A tyrosine on one of the target's helices marks this binding site, which it shares with other hydrophobic side chains and several acidic ones. The target is a response regulatory domain-containing protein from Alphaproteobacteria, and the binder is an antibody Fv. All structures and binding outcomes here come from a model, and none has been measured.

Target sequence: MSADPSPGAERRILVVEDEYLIAEYITVTLEDLGYVVVGPAPTVPAAIATIASERMDAVLLDANLAGTSSAPIAAELADRGIPFVVVTGYGTLDLATDALQSAPRINKPFTPADIAAILAKLLTP

Starting antibody: VH: EVQLQQSGPELVKPGASVKISCKASGYTFTSYAIHWVKQSHGKSLEWVGYTDSETGSAGYNQKFKSKATLTLDNSSRTAYMELRSLTSEDSAVYYCVRGEHRRVPPPLDYWGQGTTLTVSS VL: DIKMTQSPSSMYASLGERVTITCKASQGVSSLLSWFQQKPGKSPKTLIYRTSRLADGVPSRFSGSGSGQDYSLTISSLEYEDMGIYYCLQRSPTTATFGAGTKLELK

Numbering runs sequentially along each chain, not by an antibody scheme. Each trial alters the template, meaning the best design so far.

What happens with heavy-chain A33Y and light-chain L32F? The alanine rests against target Y20, and the leucine against target Y25 and V28. Predicted binding is much weaker, and the model cannot place the antibody reliably. One or both rings may be too bulky for these close contacts.

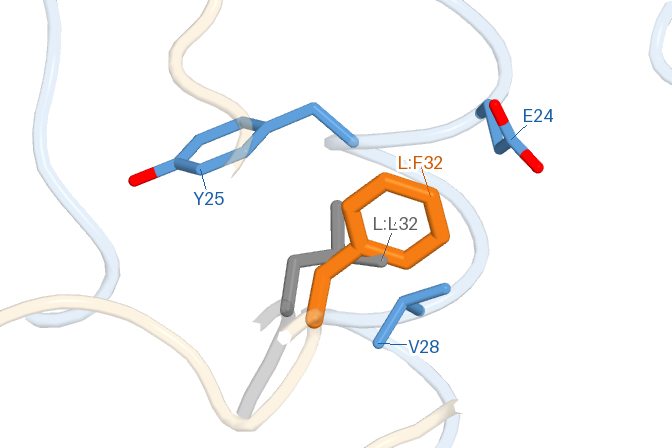
Light-chain L32F near target E24, Y25 and V28, with the old side chain gray, the new one orange and the target's residues blue. In every panel, a dashed line is a polar contact in that particular model; only those that persist from model to model count as bonds in the text.

How do light-chain V29S and S30H fare? The valine grazes target P112, while the serine lies against target Y25. Predicted binding is about the same, so the template stays. The histidine keeps Y25, reaches target V28 and hydrogen-bonds to target T29. Losses elsewhere, including the hydrogen bond from heavy-chain H35 to target Y20, may offset these gains.

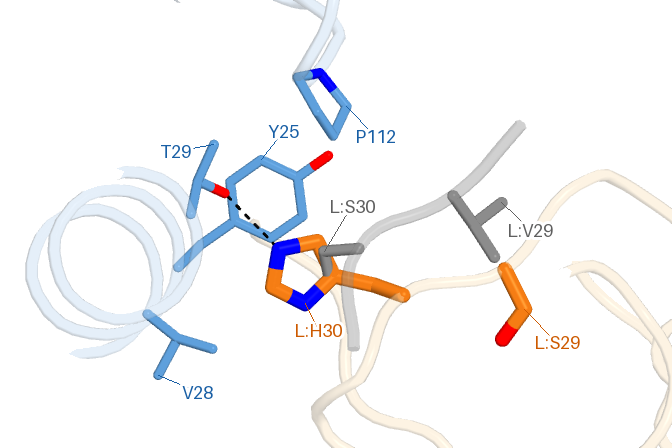
Light-chain S30H and V29S with target Y25, V28, T29 and P112.

What do heavy-chain Y50N and light-chain S31G do? The tyrosine packs against target Y20 and L21, and the serine hydrogen-bonds to target D32. This variant is expected to be a much weaker binder, with no dependable pose. Losing both an aromatic surface and a hydrogen-bonding hydroxyl probably leaves too little to hold it.

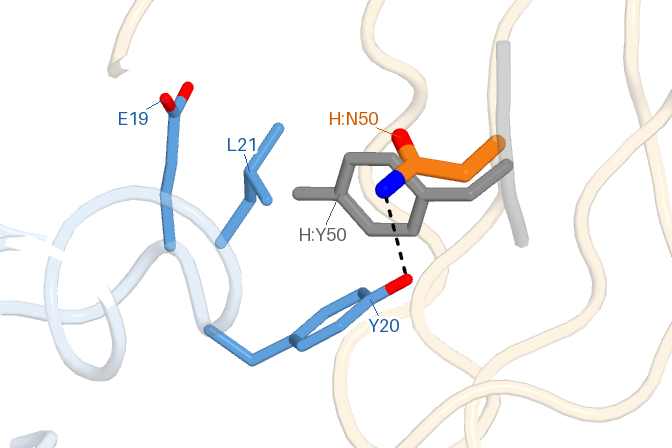
Heavy-chain Y50N near target E19, Y20 and L21.

What follows from heavy-chain H35A with light-chain S92W? The histidine hydrogen-bonds to target Y20, and the serine only brushes target Y25. Predicted binding is far weaker. The alanine has no lasting contact, and the tryptophan still only brushes Y25. Since that hydrogen bond disappeared earlier at little apparent cost, a cavity or poorly accommodated bulk may be the greater problem.

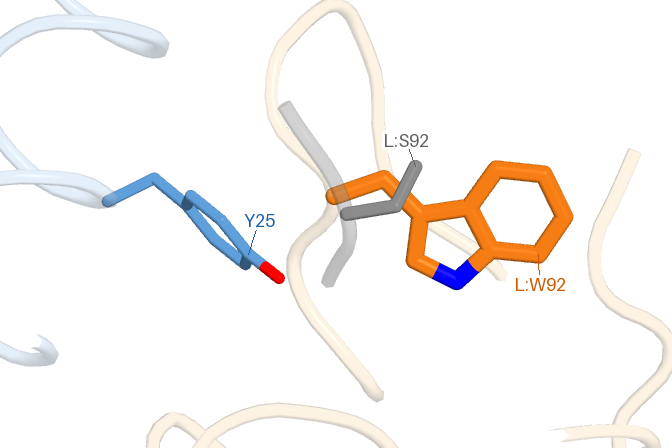
Light-chain S92W beside target Y25.

What about heavy-chain A33S and P107L with light-chain Q27Y and S31N? The alanine meets target Y20, and the proline has no regular target contact. The glutamine skims target T111, and the serine bonds to target D32. The result is expected to be a far weaker binder. No reliable pose emerges, so contacts cannot identify the cause.

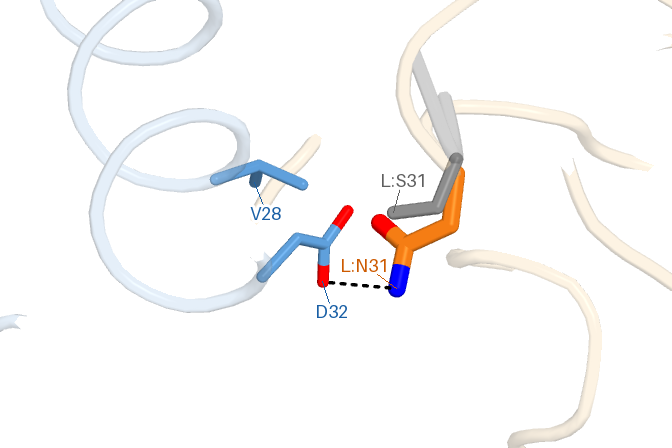
Light-chain S31N near target V28 and D32.

Where do heavy-chain E100G and light-chain T94D lead? The glutamate hydrogen-bonds to target Y20 through its backbone, and the threonine grazes target P109. Predicted binding is stronger, and both changes enter the template. Glycine keeps the backbone bond, the aspartate lightly touches target L21 and P109, and heavy-chain P105 now packs against target E24. Removing a negative side chain from CDR-H3 may help it settle on this acidic surface.

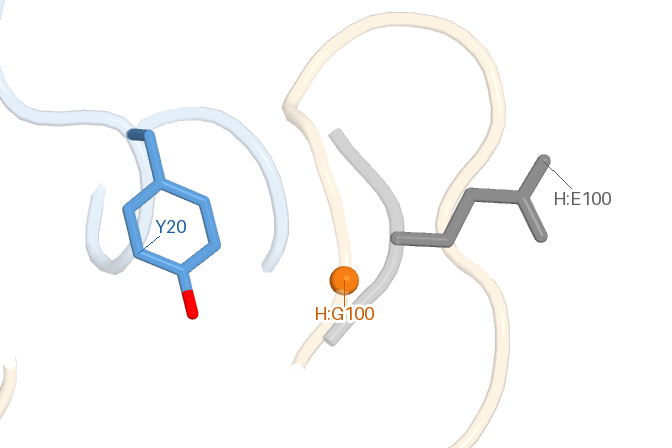
Heavy-chain E100G beside target Y20.

How does the template respond to heavy-chain G99F and light-chain R50K? The glycine just touches target Y20, while the arginine packs against target V28 and forms salt bridges with target E31 and D32. The variant is expected to be a weaker binder. Lysine keeps only the E31 bridge, plausibly because it lacks arginine's broad charged group. The phenylalanine finds no stable contact and may disturb its loop, as heavy-chain G100 loses its bond to Y20.

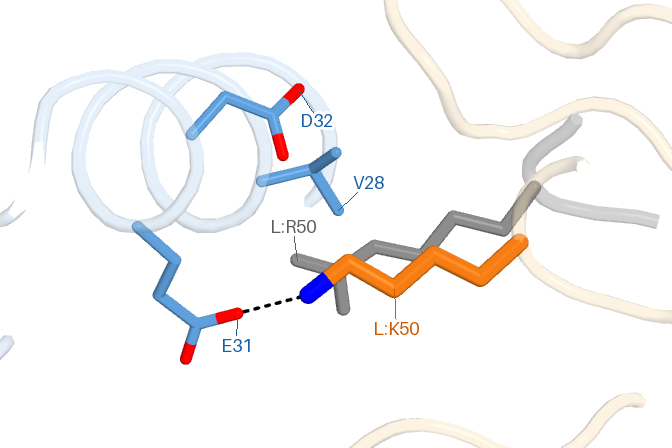
Light-chain R50K with target V28, E31 and D32.

What comes of heavy-chain R102E with light-chain R91Y, P93S and D94N? Heavy-chain R102 bonds to the backbone of target D18 and lies against target Y20. Light-chain R91 contacts target L21 and forms a salt bridge with target E24. The proline packs against target Y25 and F110, and the aspartate grazes target L21 and P109. Predicted binding is much weaker, and the pose is uncertain. Removing two arginines probably spoils the charge match with the target.

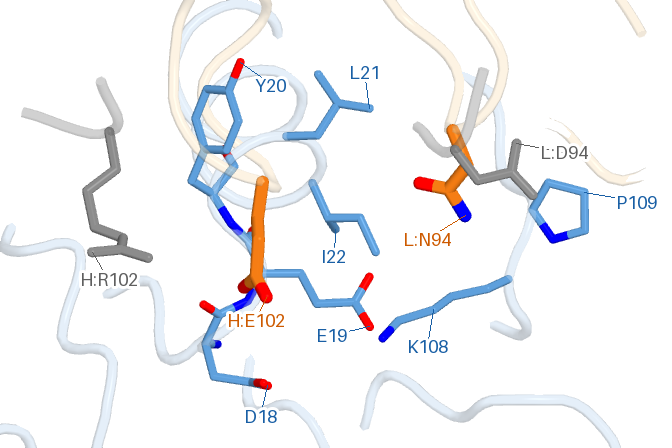
Heavy-chain R102E and light-chain D94N, laid onto the earlier design's pose, near target D18, E19, Y20, L21, I22, K108 and P109.

What is the effect of light-chain P93I and D94V? The proline sits against target Y25 and F110, with the aspartate lightly touching target L21 and P109. Here predicted binding is weaker. Isoleucine adds packing against target I22 and P109, and valine grazes I22, but heavy-chain P105 leaves target E24. Extra hydrophobic contact in one loop may come at another loop's expense.

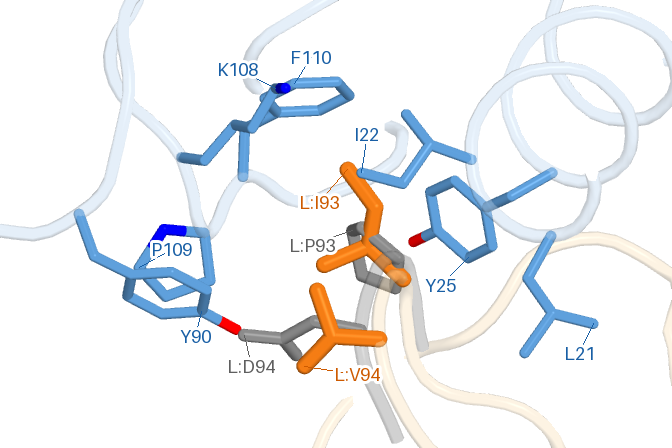
Light-chain P93I and D94V among target L21, I22, Y25, Y90, K108, P109 and F110.

How does heavy-chain G100D fare alongside light-chain S30N, L32T and S92T? The glycine's backbone bonds to target Y20. S30 packs against target Y25, S92 brushes it, and L32 spans target E24, Y25 and V28. This combination is expected to be a weaker binder. The asparagine gains hydrogen bonds to target T29 and the Y25 backbone, but the aspartate loses the Y20 bond and T32 keeps only V28. Those losses and the added negative charge probably outweigh the gains.

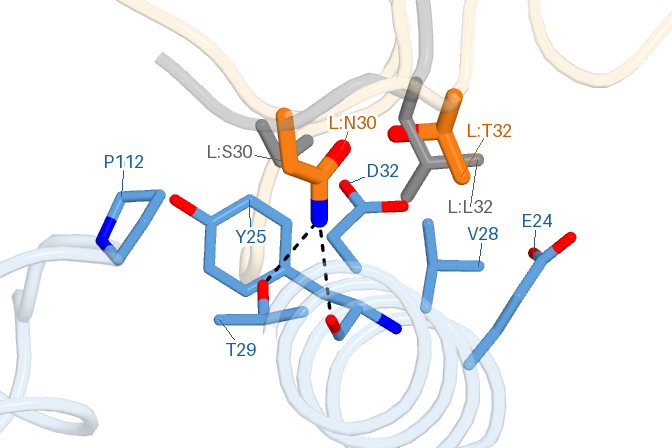
Light-chain S30N and L32T with target E24, Y25, V28, T29, D32 and P112.

What if heavy-chain Y50M, G100Q and R102L accompany light-chain S30K? All three heavy-chain residues contact target Y20, with Y50 also reaching target L21 and R102 the backbone of target D18. The serine meets target Y25. Predicted binding is far weaker, and the model settles on no trustworthy arrangement. Altering so much around Y20 may dismantle its pocket.

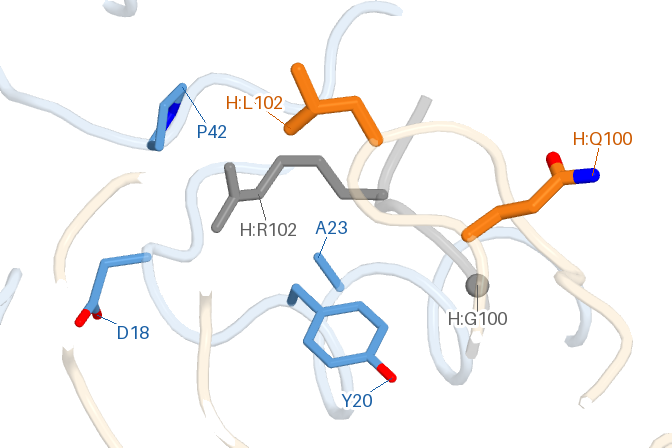
Heavy-chain R102L and G100Q, laid onto the earlier design's pose, near target D18, Y20, A23 and P42.

What do heavy-chain G99R and P105H bring, together with light-chain P93A and D94A? G99 grazes target Y20, and P105 packs against target E24. P93 meets target Y25 and F110, while D94 skims target L21 and P109. The design is expected to be a weaker binder. Yet the arginine forms a salt bridge with E24, the histidine meets target T27, and A93 keeps both partners, though A94 loses touch. The contacts offer no clear explanation.

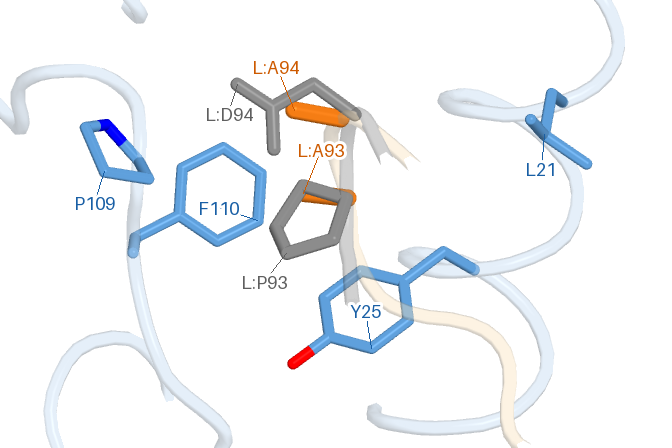
Light-chain P93A and D94A near target L21, Y25, P109 and F110.

What happens with light-chain S30L and S92D? The first serine packs against target Y25, and the second hardly touches it. Predicted binding is much weaker. Leucine retains Y25, and the aspartate merely grazes target L21. Nearby, light-chain R91 loses its bond to the L21 backbone and light-chain P93 leaves target F110, suggesting that the added acid may unsettle CDR-L3.

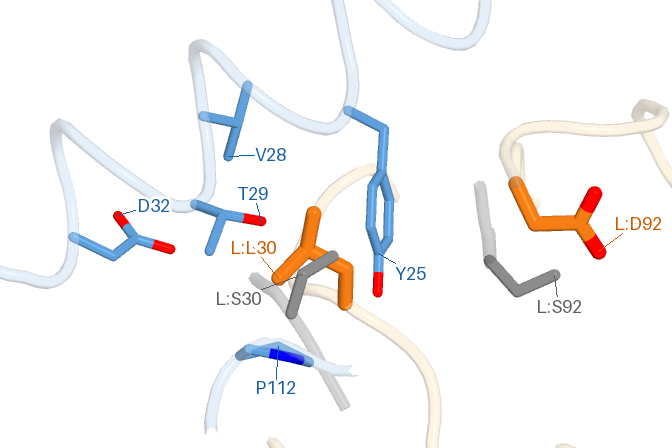
Light-chain S30L and S92D with target Y25, V28, T29, D32 and P112.

How do heavy-chain P106G and light-chain V29G turn out? The proline has no lasting target contact, and the valine skims target P112. This variant is expected to be a stronger binder and becomes the template. The glycines only graze target E24 and P112, respectively. However, heavy-chain P105 gains target T27 and V28, and light-chain P93 forms a backbone-to-backbone hydrogen bond with target I22. Added flexibility may let neighbouring residues fit better.

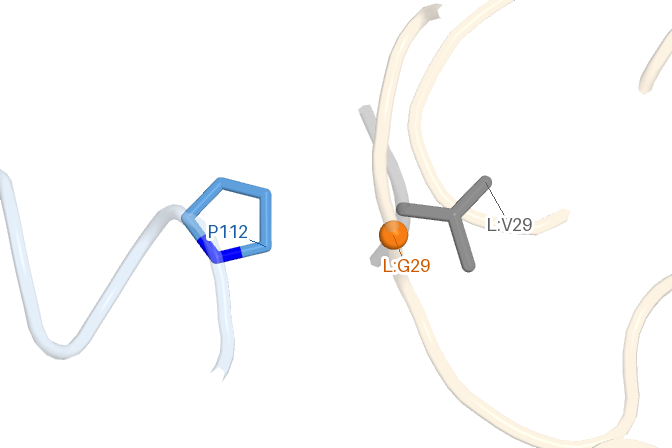
Light-chain V29G beside target P112.

What results from heavy-chain A33V and H101G with light-chain S30A and P93Q? The alanine packs against target Y20, which the histidine brushes. The serine meets target Y25, while the proline contacts target Y25 and F110 and shares a backbone bond with target I22. Predicted binding is stronger, and all four changes are kept. The first three positions retain their contacts. Glutamine gives up the I22 bond but adds packing against target P109 and a hydrogen bond to the F110 backbone, and heavy-chain R102 gains target P40 and P42. These additions may explain the gain, though no change is tested alone.

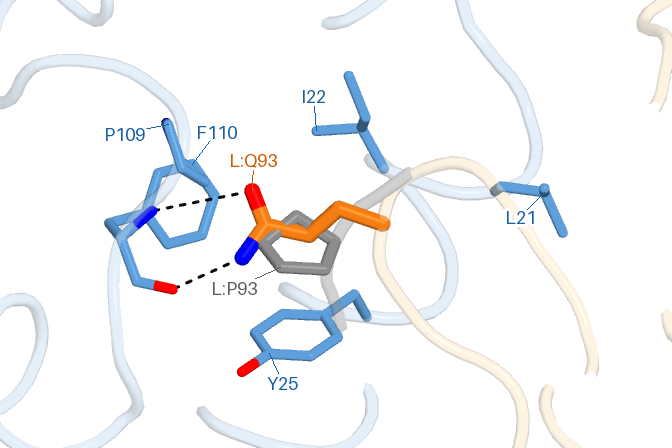
Light-chain P93Q among target L21, I22, Y25, P109 and F110.

This design is the best overall, with a confidently modelled interface and far stronger predicted binding than the start. It carries heavy-chain A33V, E100G, H101G and P106G, and light-chain V29G, S30A, P93Q and T94D.

Final antibody: VH: EVQLQQSGPELVKPGASVKISCKASGYTFTSYVIHWVKQSHGKSLEWVGYTDSETGSAGYNQKFKSKATLTLDNSSRTAYMELRSLTSEDSAVYYCVRGGGRRVPGPLDYWGQGTTLTVSS VL: DIKMTQSPSSMYASLGERVTITCKASQGGASLLSWFQQKPGKSPKTLIYRTSRLADGVPSRFSGSGSGQDYSLTISSLEYEDMGIYYCLQRSQDTATFGAGTKLELK

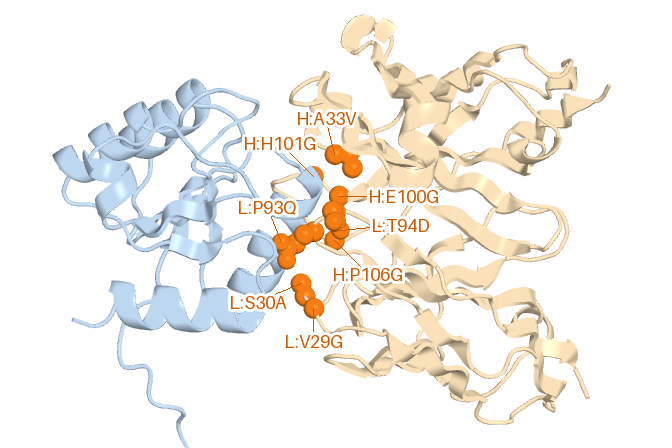
The whole final complex, with the target pale blue, the binder pale orange and side chains that differ from the start as orange spheres.

The predictions favor enclosing target Y20 with a compact hydrophobic residue at heavy-chain 33, an aromatic at heavy-chain 50 and a backbone hydrogen bond from heavy-chain G100. Heavy-chain W47 and Y50 cover target L21. Around target Y25 and V28, they favor leucine at light-chain 32, a small neighbour at 30, and a glutamine at 93 that can both pack and bond to the target F110 backbone.

They also favor arginines facing the acidic surface: light-chain R50 at target E31 and D32, light-chain R91 at target E24, and heavy-chain R102 at the target D18 backbone. Glycines at heavy-chain 100, 101 and 106 and light-chain 29 appear to suit the loops.

Because changes always come in groups, the cautions are tentative. The predictions argue against bulk at heavy-chain 33 and 99, acids at heavy-chain 100 and 102, and replacing heavy-chain H35 or Y50 or light-chain S31, L32 or S92. A new contact alone is no assurance of stronger predicted binding, especially when it displaces existing ones.